A methionine at the very start of the target chain reached in between the antibody's heavy and light variable domains, as far as their framework residues. The target was an amino acid-binding protein from Desulfovibrionaceae, and the binder was an Fv. All structures and binding outcomes here are predictions, with no experimental measurements behind them.

Target sequence: MFDRNVTKVVQDCILDSGIQAKVVAEKINKPYSTLMREINPFDASAKLGAETLLEIMKVTDDIRPLQFMAMEMGYDLDTGTA

Starting design: VH: QVQLVQSGAEVKKPGASVKVSCKASGYTFTDYEIHWVRQAPGQGLEYMGWISPNKGITNYAQKFQGRVTMTRDTSISTVYMEVRRLRSDDTAVYYCATGIDNNIVWGQGTLVTVSS VL: DIVMTQSPSSLSASVGDRVTITCRASQNVYNYLHWYQHEPGKAPKLLIYAASNLAGGVTSRFSGSGSGTDFTLTISTLQPEDFATYYCLQDRLTIDTFGGGTKVDIK

Here is the predicted structure of the unmutated complex.
Amino acid sequence: MFDRNVTKVVQDCILDSGIQAKVVAEKINKPYSTLMREINPFDASAKLGAETLLEIMKVTDDIRPLQFMAMEMGYDLDTGTA
Amino acid sequence: QVQLVQSGAEVKKPGASVKVSCKASGYTFTDYEIHWVRQAPGQGLEYMGWISPNKGITNYAQKFQGRVTMTRDTSISTVYMEVRRLRSDDTAVYYCATGIDNNIVWGQGTLVTVSS
Amino acid sequence: DIVMTQSPSSLSASVGDRVTITCRASQNVYNYLHWYQHEPGKAPKLLIYAASNLAGGVTSRFSGSGSGTDFTLTISTLQPEDFATYYCLQDRLTIDTFGGGTKVDIK
Repeated sequence: MFDRNVTKVVQDCILDSGIQAKVVAEKINKPYSTLMREINPFDASAKLGAETLLEIMKVTDDIRPLQFMAMEMGYDLDTGTA
Repeated sequence: QVQLVQSGAEVKKPGASVKVSCKASGYTFTDYEIHWVRQAPGQGLEYMGWISPNKGITNYAQKFQGRVTMTRDTSISTVYMEVRRLRSDDTAVYYCATGIDNNIVWGQGTLVTVSS
Repeated sequence: DIVMTQSPSSLSASVGDRVTITCRASQNVYNYLHWYQHEPGKAPKLLIYAASNLAGGVTSRFSGSGSGTDFTLTISTLQPEDFATYYCLQDRLTIDTFGGGTKVDIK
């Protein structure tokens, strides 16, 4: 019953990717333990940087964090992939 | 001082509808989901669904899809939960809840009794 | 929806006993598993969040363990105030689900 925030959405991207989190950390050149703290929605002291968020979306091929941020700002994404 | 205050107990007949309110205070209402949980007499806790007050996005547990509607009025920091086509097995205490600061704040509960 | 299977459904124990309650998910919920205590006539109370973290204001007699599909709540030394029903809840996906509950009766 906890709120969904952008940090949880980023964690979901990694968990749903089928890619091990250690491999994601390696691909984005970030220590595994650091990545795990930054994507923990319950750790208020660890902050996920915008560049790291972008790299995660690229590695996982998943734009759910971008969609979430757009929705929070009152916009929908148009992918243009008709 | 986060607080959720629910509307009072209700007695309804089968086939009617009930609308329970949950008024939030002590935090930014639009930043946190409101979840609904019920407990029928002698039964366990049953999850019903949630609403995000910012855009009014809702998701309902499969059992309640088509019978439950959640809405909000951001001007008074209030969420509403409506159950339609009431049956006797909808008799329960209904709770609203929100997750803030790694804890859960609960409303006081609203008893809805469905009897002929 | 993810099905949560909780066991036992009820138990009786003496003050001072170590009590173990289990919960199993129908699919991987990672650490998105939380434990609640519920007394009739009161709102539920969060005990453990994210499988193993003690919620604020909760006695350290409670602990949680597990990940993925198998989870355990432990009460190290049962006290009279621990008479209640305990529920696991997963919030991994869009819709949360509770376990069936474990009623703990104090002898």

Binder residues carry H: or L: for the heavy or light chain, and target residues have no prefix. Numbering is sequential along each chain.

Met1 lay among H:Tyr47, H:Ile104, H:Trp106, L:Tyr36 and L:Leu89, with its backbone hydrogen-bonded to H:His35, L:Asp91 and L:Asp96. Phe2 and the loop residue Phe42 met the light chain and CDR-H3. CDR-L1 and CDR-L3 faced a helix bearing Lys8, Gln11, Asp12, Leu15 and Asp16. This starting Fv served as the first working design.

## Candidate 1: L:Asp91

Tyrosine in place of L:Asp91, in CDR-L3, sharply reduced predicted binding. The aspartate had hydrogen-bonded to the backbone of Met1 and Phe2, and with tyrosine no reliable complex emerged. A bulky ring probably could not reproduce those bonds in the space available.

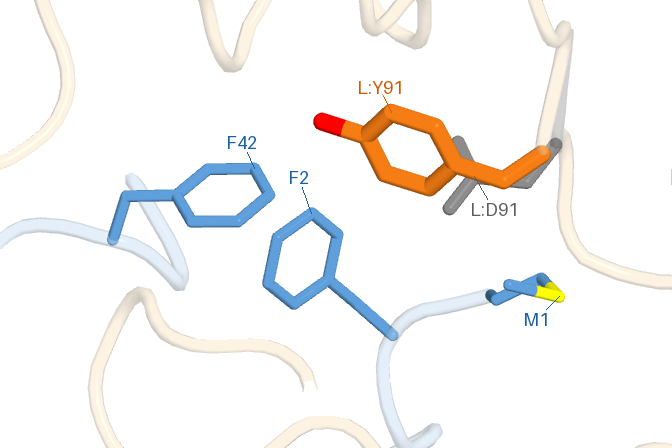
Tyrosine (orange) in place of L:Asp91 (gray), overlaid on the earlier complex, with target residues Met1, Phe2 and Phe42 in blue. These views use one predicted model apiece and draw its polar contacts as dashes; the text goes by what most predictions agree on, which may be fewer bonds.

## Candidate 2: L:Tyr49

With tryptophan in place of the framework residue L:Tyr49, predicted affinity fell steeply. The tyrosine had rested against Phe2 and Phe42, whereas the variant could not be placed on the target with confidence. Aromatic character alone was apparently insufficient, perhaps because the larger indole did not fit.

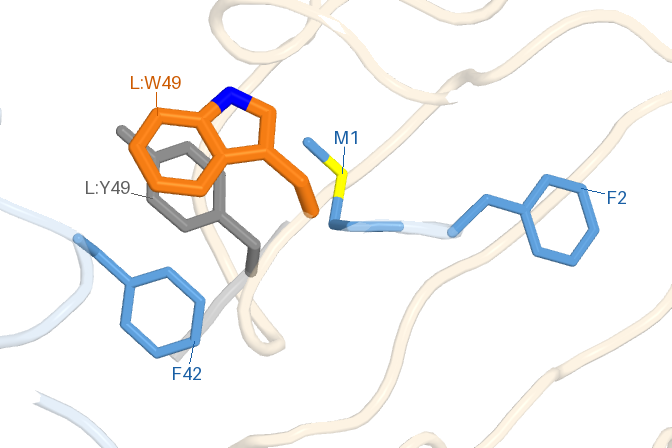
Tryptophan in place of L:Tyr49, with the target's Met1, Phe2 and Phe42.

## Candidate 3: H:Asn102

Arginine in place of H:Asn102, in CDR-H3, was predicted to be severely damaging. The asparagine had lain against Phe42 and hydrogen-bonded to its backbone. The variant's binding mode was uncertain, but a long, charged side chain seems a poor substitute for a short amide so close to this loop.

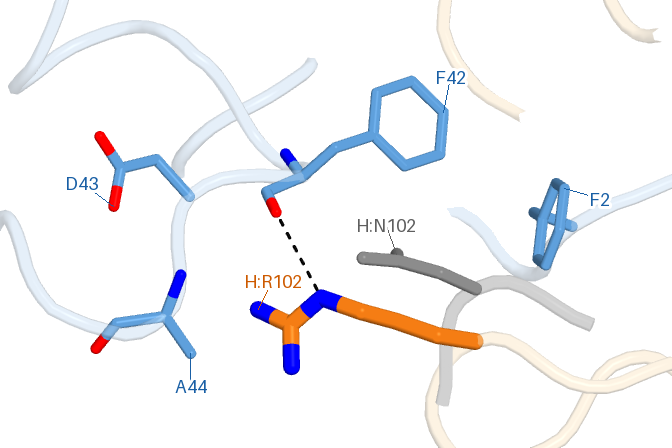
Arginine in place of H:Asn102, with the target's Phe2, Phe42, Asp43 and Ala44.

## Candidate 4: L:Asp96

The candidate with asparagine in place of L:Asp96, in CDR-L3, underperformed in silico. The aspartate had touched Met1 and bonded to its backbone, while the asparagine only grazed Phe2. The complex shifted, bringing Phe2 against H:His35, H:Val37 and H:Tyr47 and costing H:Glu33 its hold on Asp3. Since the side chains are similar in size, the charge probably mattered, perhaps by attracting the free amino group of Met1.

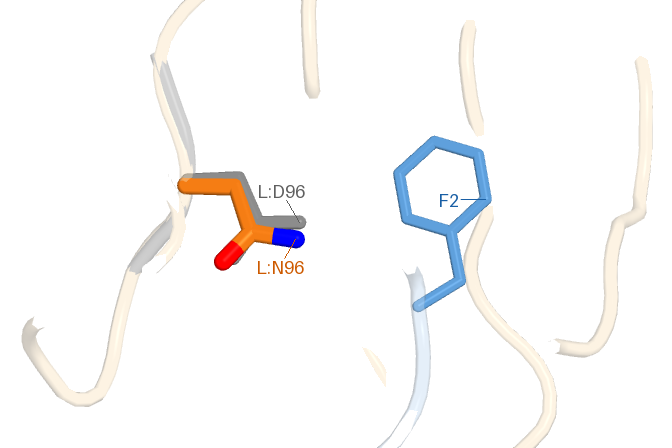
Asparagine in place of L:Asp96, with the target's Phe2 and the old binder overlaid on the new complex.

## Candidate 5: H:Ala97 and H:Asn103

Arginine in place of H:Ala97, together with leucine in place of H:Asn103, greatly reduced predicted binding. These CDR-H3 residues had only brushed Met1 and Phe2, respectively, and the variant gave no trustworthy complex. Arginine may have crowded the methionine pocket, but the effects of the two changes could not be separated.

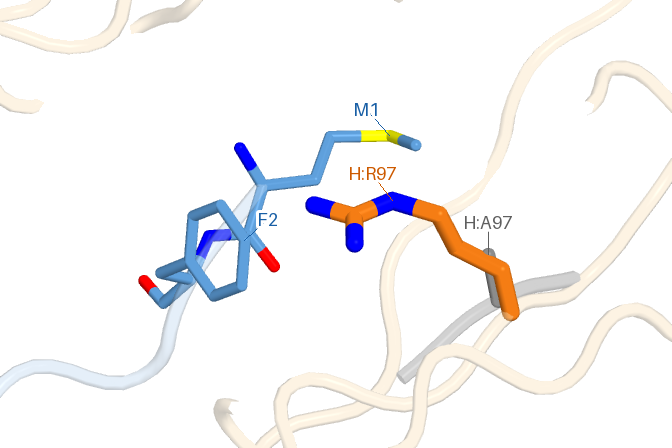
Arginine in place of H:Ala97, overlaid on the earlier complex, with the target's Met1 and Phe2.

## Candidate 6: L:Tyr30

With arginine in place of L:Tyr30, in CDR-L1, predicted affinity rose. The tyrosine had leaned on Leu15. Arginine kept that contact and added salt bridges to Asp12 and Asp16, although H:Tyr32 loosened its contact with Asp3. An aliphatic stem with a positive tip plausibly suited a helix face where leucine sits beside acidic residues. This candidate became the working design.

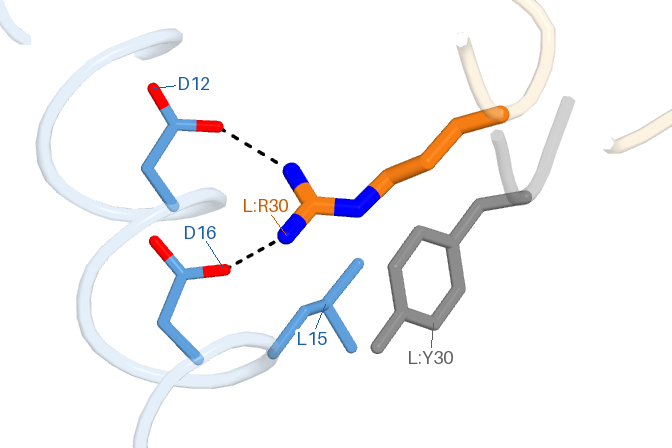
Arginine in place of L:Tyr30, with the target's Asp12, Leu15 and Asp16.

## Candidate 7: H:Tyr32 and H:Ile57

A candidate with threonine in place of H:Tyr32 and arginine in place of H:Ile57 outperformed the working design in silico. In CDR-H1, tyrosine and threonine alike scarcely reached Asp3. In CDR-H2, the isoleucine had only skimmed Met71 and Glu72, whereas arginine lay against Met71 and formed a salt bridge with Glu72. That pairing is the likelier explanation, though neither change was tested alone. Both were carried forward in the working design.

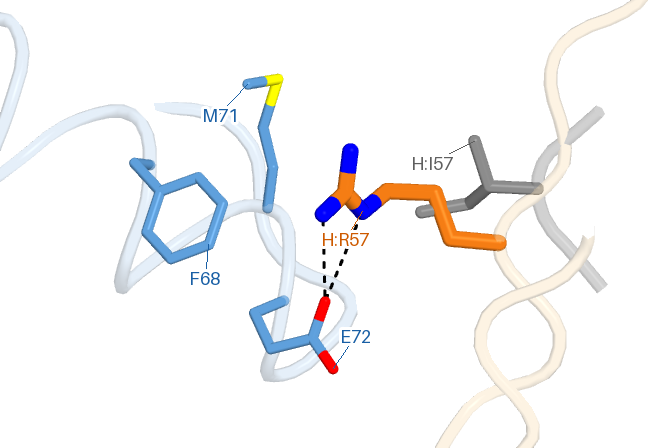
Arginine in place of H:Ile57, with the target's Phe68, Met71 and Glu72.

## Candidate 8: L:Asp91

Valine in place of L:Asp91 was predicted to be highly damaging. A main-chain hydrogen bond to Lys8 survived, but the bonds to the backbone of Met1 and Phe2 disappeared, as did those from H:His35 to Met1 and from H:Glu33 to Asp3. Valine is compact, so the loss pointed to missing polar chemistry more than to excess bulk.

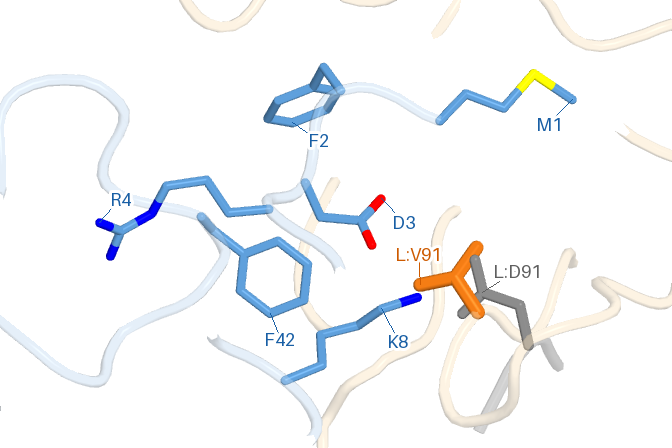
Valine in place of L:Asp91, with the target's Met1 through Arg4, Lys8 and Phe42.

## Candidate 9: H:Arg57 and L:Asp91

With glycine in place of H:Arg57 and serine in place of L:Asp91, predicted affinity fell a long way. Glycine gave up the contacts with Met71 and Glu72, and H:Ser52 lost its hydrogen bond to Glu72. Serine, though polar, no longer held Met1 or Phe2 and hardly reached Lys8. Either change could have been costly, and their shares remained unresolved.

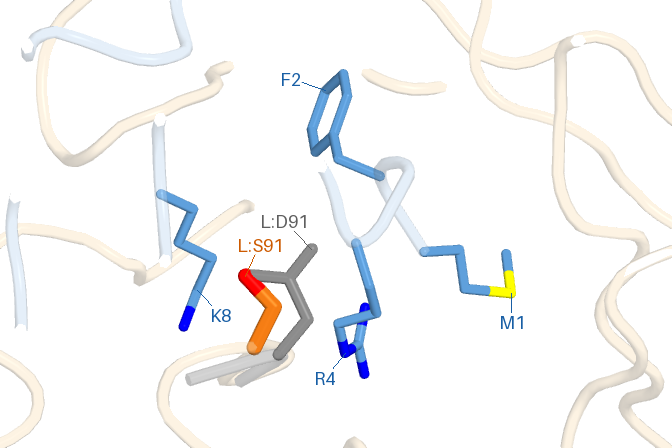
Serine in place of L:Asp91, with the target's Met1, Phe2, Arg4 and Lys8.

## Candidate 10: H:Gly99

Arginine in place of H:Gly99, in CDR-H3, strongly reduced predicted binding. Glycine had made only glancing contact with Met1 and Phe2, while arginine touched Met1 and Phe42 and formed a salt bridge with Asp3. However, H:His35 lost its bond to Met1, H:Glu33 lost contacts with Asp3, and Phe2 moved against H:His35, H:Val37 and H:Tyr47. The new contacts apparently came at the price of unseating the target's N-terminus.

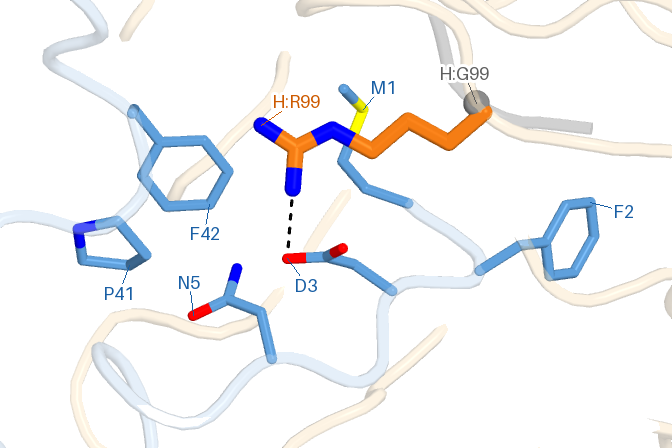
Arginine in place of H:Gly99, with the target's Met1, Phe2, Asp3, Asn5, Pro41 and Phe42.

## Candidate 11: L:Leu93

Asparagine in place of L:Leu93, in CDR-L3, left predicted binding essentially unchanged. Both residues bonded to Arg4 through their main chain, which may explain why the side chain mattered little. The neighbouring L:Arg92 lost its salt bridge to Asp16 without evident cost. The working design kept leucine.

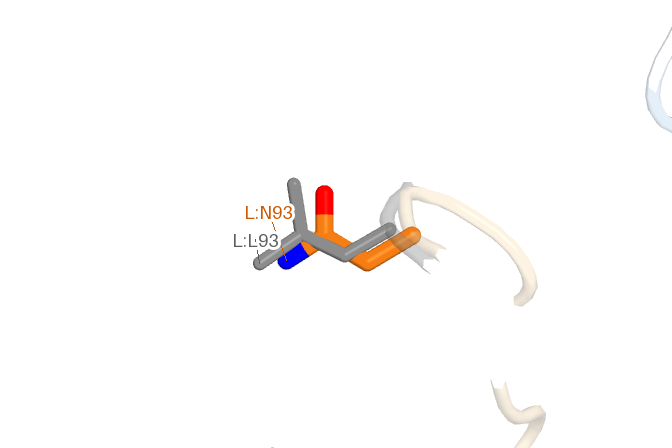
Asparagine in place of L:Leu93, with no target residue near enough to be drawn.

## Candidate 12: L:Thr94

Tryptophan in place of L:Thr94, also in CDR-L3, was predicted to be tolerated, with no clear gain. The main-chain bond to Arg4 persisted, and the indole settled against Arg4 and Phe68. The contacts did not explain why this extra packing brought no benefit, and the change was not retained.

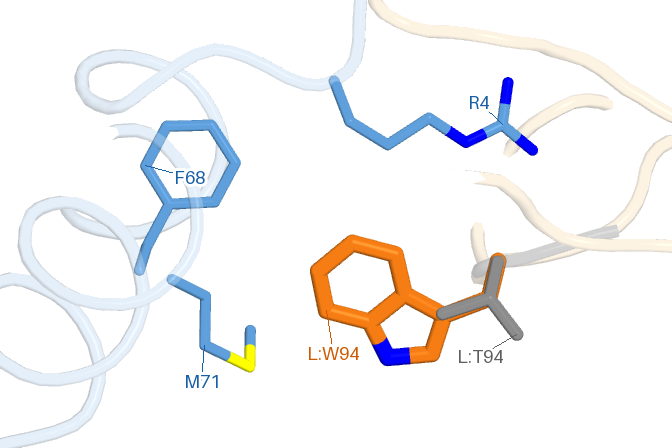
Tryptophan in place of L:Thr94, with the target's Arg4, Phe68 and Met71.

## Candidate 13: H:Gly99

The candidate with aspartate in place of H:Gly99 underperformed badly in silico. Glycine had sat at the edge of Met1 and Phe2, and the variant had no dependable placement on the target. With both a basic and an acidic replacement faring poorly, lack of room or a need for glycine's backbone flexibility seemed more likely than a charge preference.

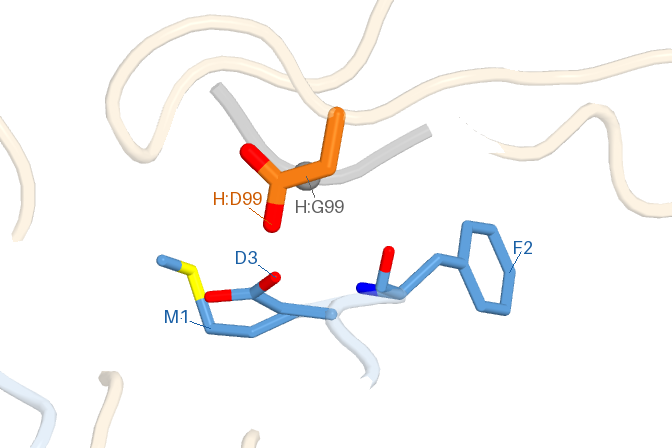
Aspartate in place of H:Gly99, with the target's Met1, Phe2 and Asp3.

## Candidate 14: L:Tyr49

Arginine in place of L:Tyr49 made predicted affinity fall sharply. The ring that had met Phe2 and Phe42 was gone, and no convincing complex was obtained. Taken with the tryptophan result, this suggested that the phenylalanines favored an uncharged ring of about tyrosine's size.

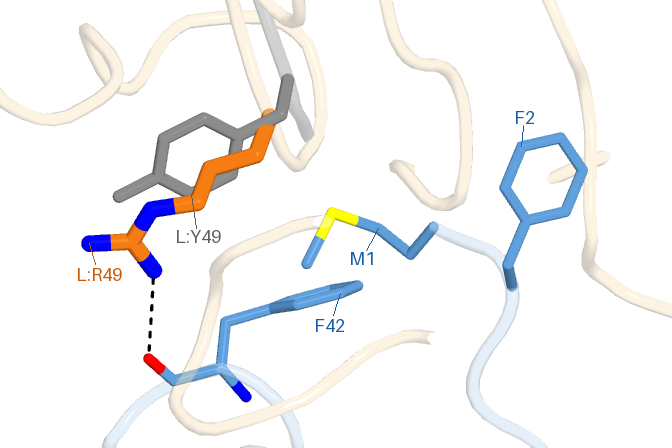
Arginine in place of L:Tyr49, with the target's Met1, Phe2 and Phe42.

## Candidate 15: L:Thr94

With glutamate in place of L:Thr94, predicted binding was about the same. The main-chain bond to Arg4 remained, but the new carboxylate formed no salt bridge with it. This position seemed to contribute chiefly through its backbone, and threonine stayed.

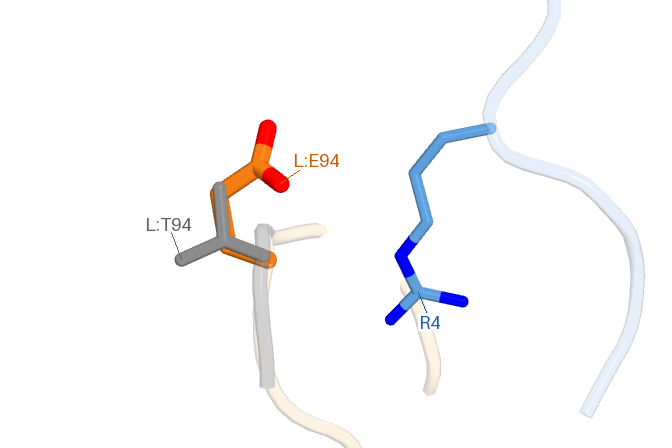
Glutamate in place of L:Thr94, with the target's Arg4.

## Candidate 16: H:Asn103

Tryptophan in place of H:Asn103 was predicted to be damaging. Old and new side chains both made only marginal contact with Phe2, so the contacts did not account for the loss. An effect on the shape of CDR-H3 is one possibility.

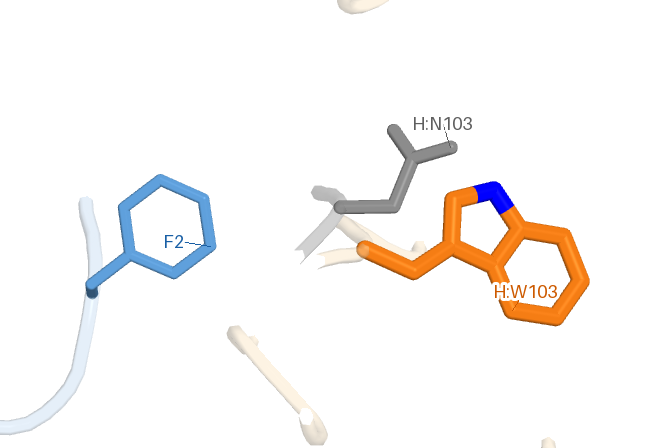
Tryptophan in place of H:Asn103, with the target's Phe2.

## Candidate 17: L:Tyr32

Histidine in place of L:Tyr32, in CDR-L1, greatly reduced predicted binding. Tyrosine had lain against Lys8, Pro41 and Phe42 and hydrogen-bonded to Gln11, and histidine kept all but the Pro41 contact. Farther away, H:His35 lost its bond to Met1 and met Phe2, while H:Glu33 lost contacts with Asp3 and came near the like-charged Glu72. The larger ring may have helped to hold the whole target in register.

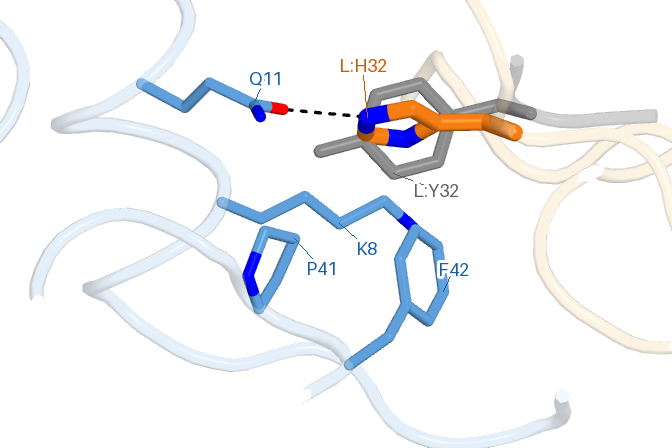
Histidine in place of L:Tyr32, with the target's Lys8, Gln11, Pro41 and Phe42.

## The resulting design

Candidate 7 was the best overall and far outperformed the starting design in silico, with a confidently modelled interface. It carried arginine in place of L:Tyr30, threonine in place of H:Tyr32 and arginine in place of H:Ile57.

Final design: VH: QVQLVQSGAEVKKPGASVKVSCKASGYTFTDTEIHWVRQAPGQGLEYMGWISPNKGRTNYAQKFQGRVTMTRDTSISTVYMEVRRLRSDDTAVYYCATGIDNNIVWGQGTLVTVSS VL: DIVMTQSPSSLSASVGDRVTITCRASQNVRNYLHWYQHEPGKAPKLLIYAASNLAGGVTSRFSGSGSGTDFTLTISTLQPEDFATYYCLQDRLTIDTFGGGTKVDIK

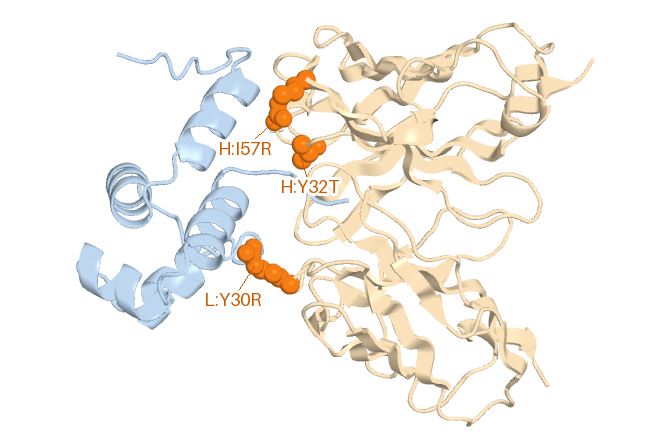
The whole final complex, with the target pale blue, the binder pale orange and the side chains that differ from the start as orange spheres.

## What this target wants from a binder

The predictions favored a hydrophobic pocket for Met1, with the carboxylates of L:Asp91 and L:Asp96 securing the target's N-terminal backbone and H:Gly99 left without a side chain. Around Phe2 and Phe42, they favored the aromatic rings of L:Tyr49 and L:Tyr32 and the short amide of H:Asn102.

The predicted gains came outside this core, where long, positive side chains met acidic helix residues. L:Arg30 paired with Asp12 and Asp16 while still covering Leu15. H:Arg57 did likewise with Glu72 and Met71, although its benefit was seen only alongside H:Thr32. L:Leu93 and L:Thr94, which held Arg4 through their main chain, tolerated the replacements tried.

The changes to avoid were those that removed the pocket's acids, put bulky or charged residues into CDR-H3, or exchanged the tyrosines beside Phe42, even for other rings. A new salt bridge was favored only when the target's N-terminus stayed seated.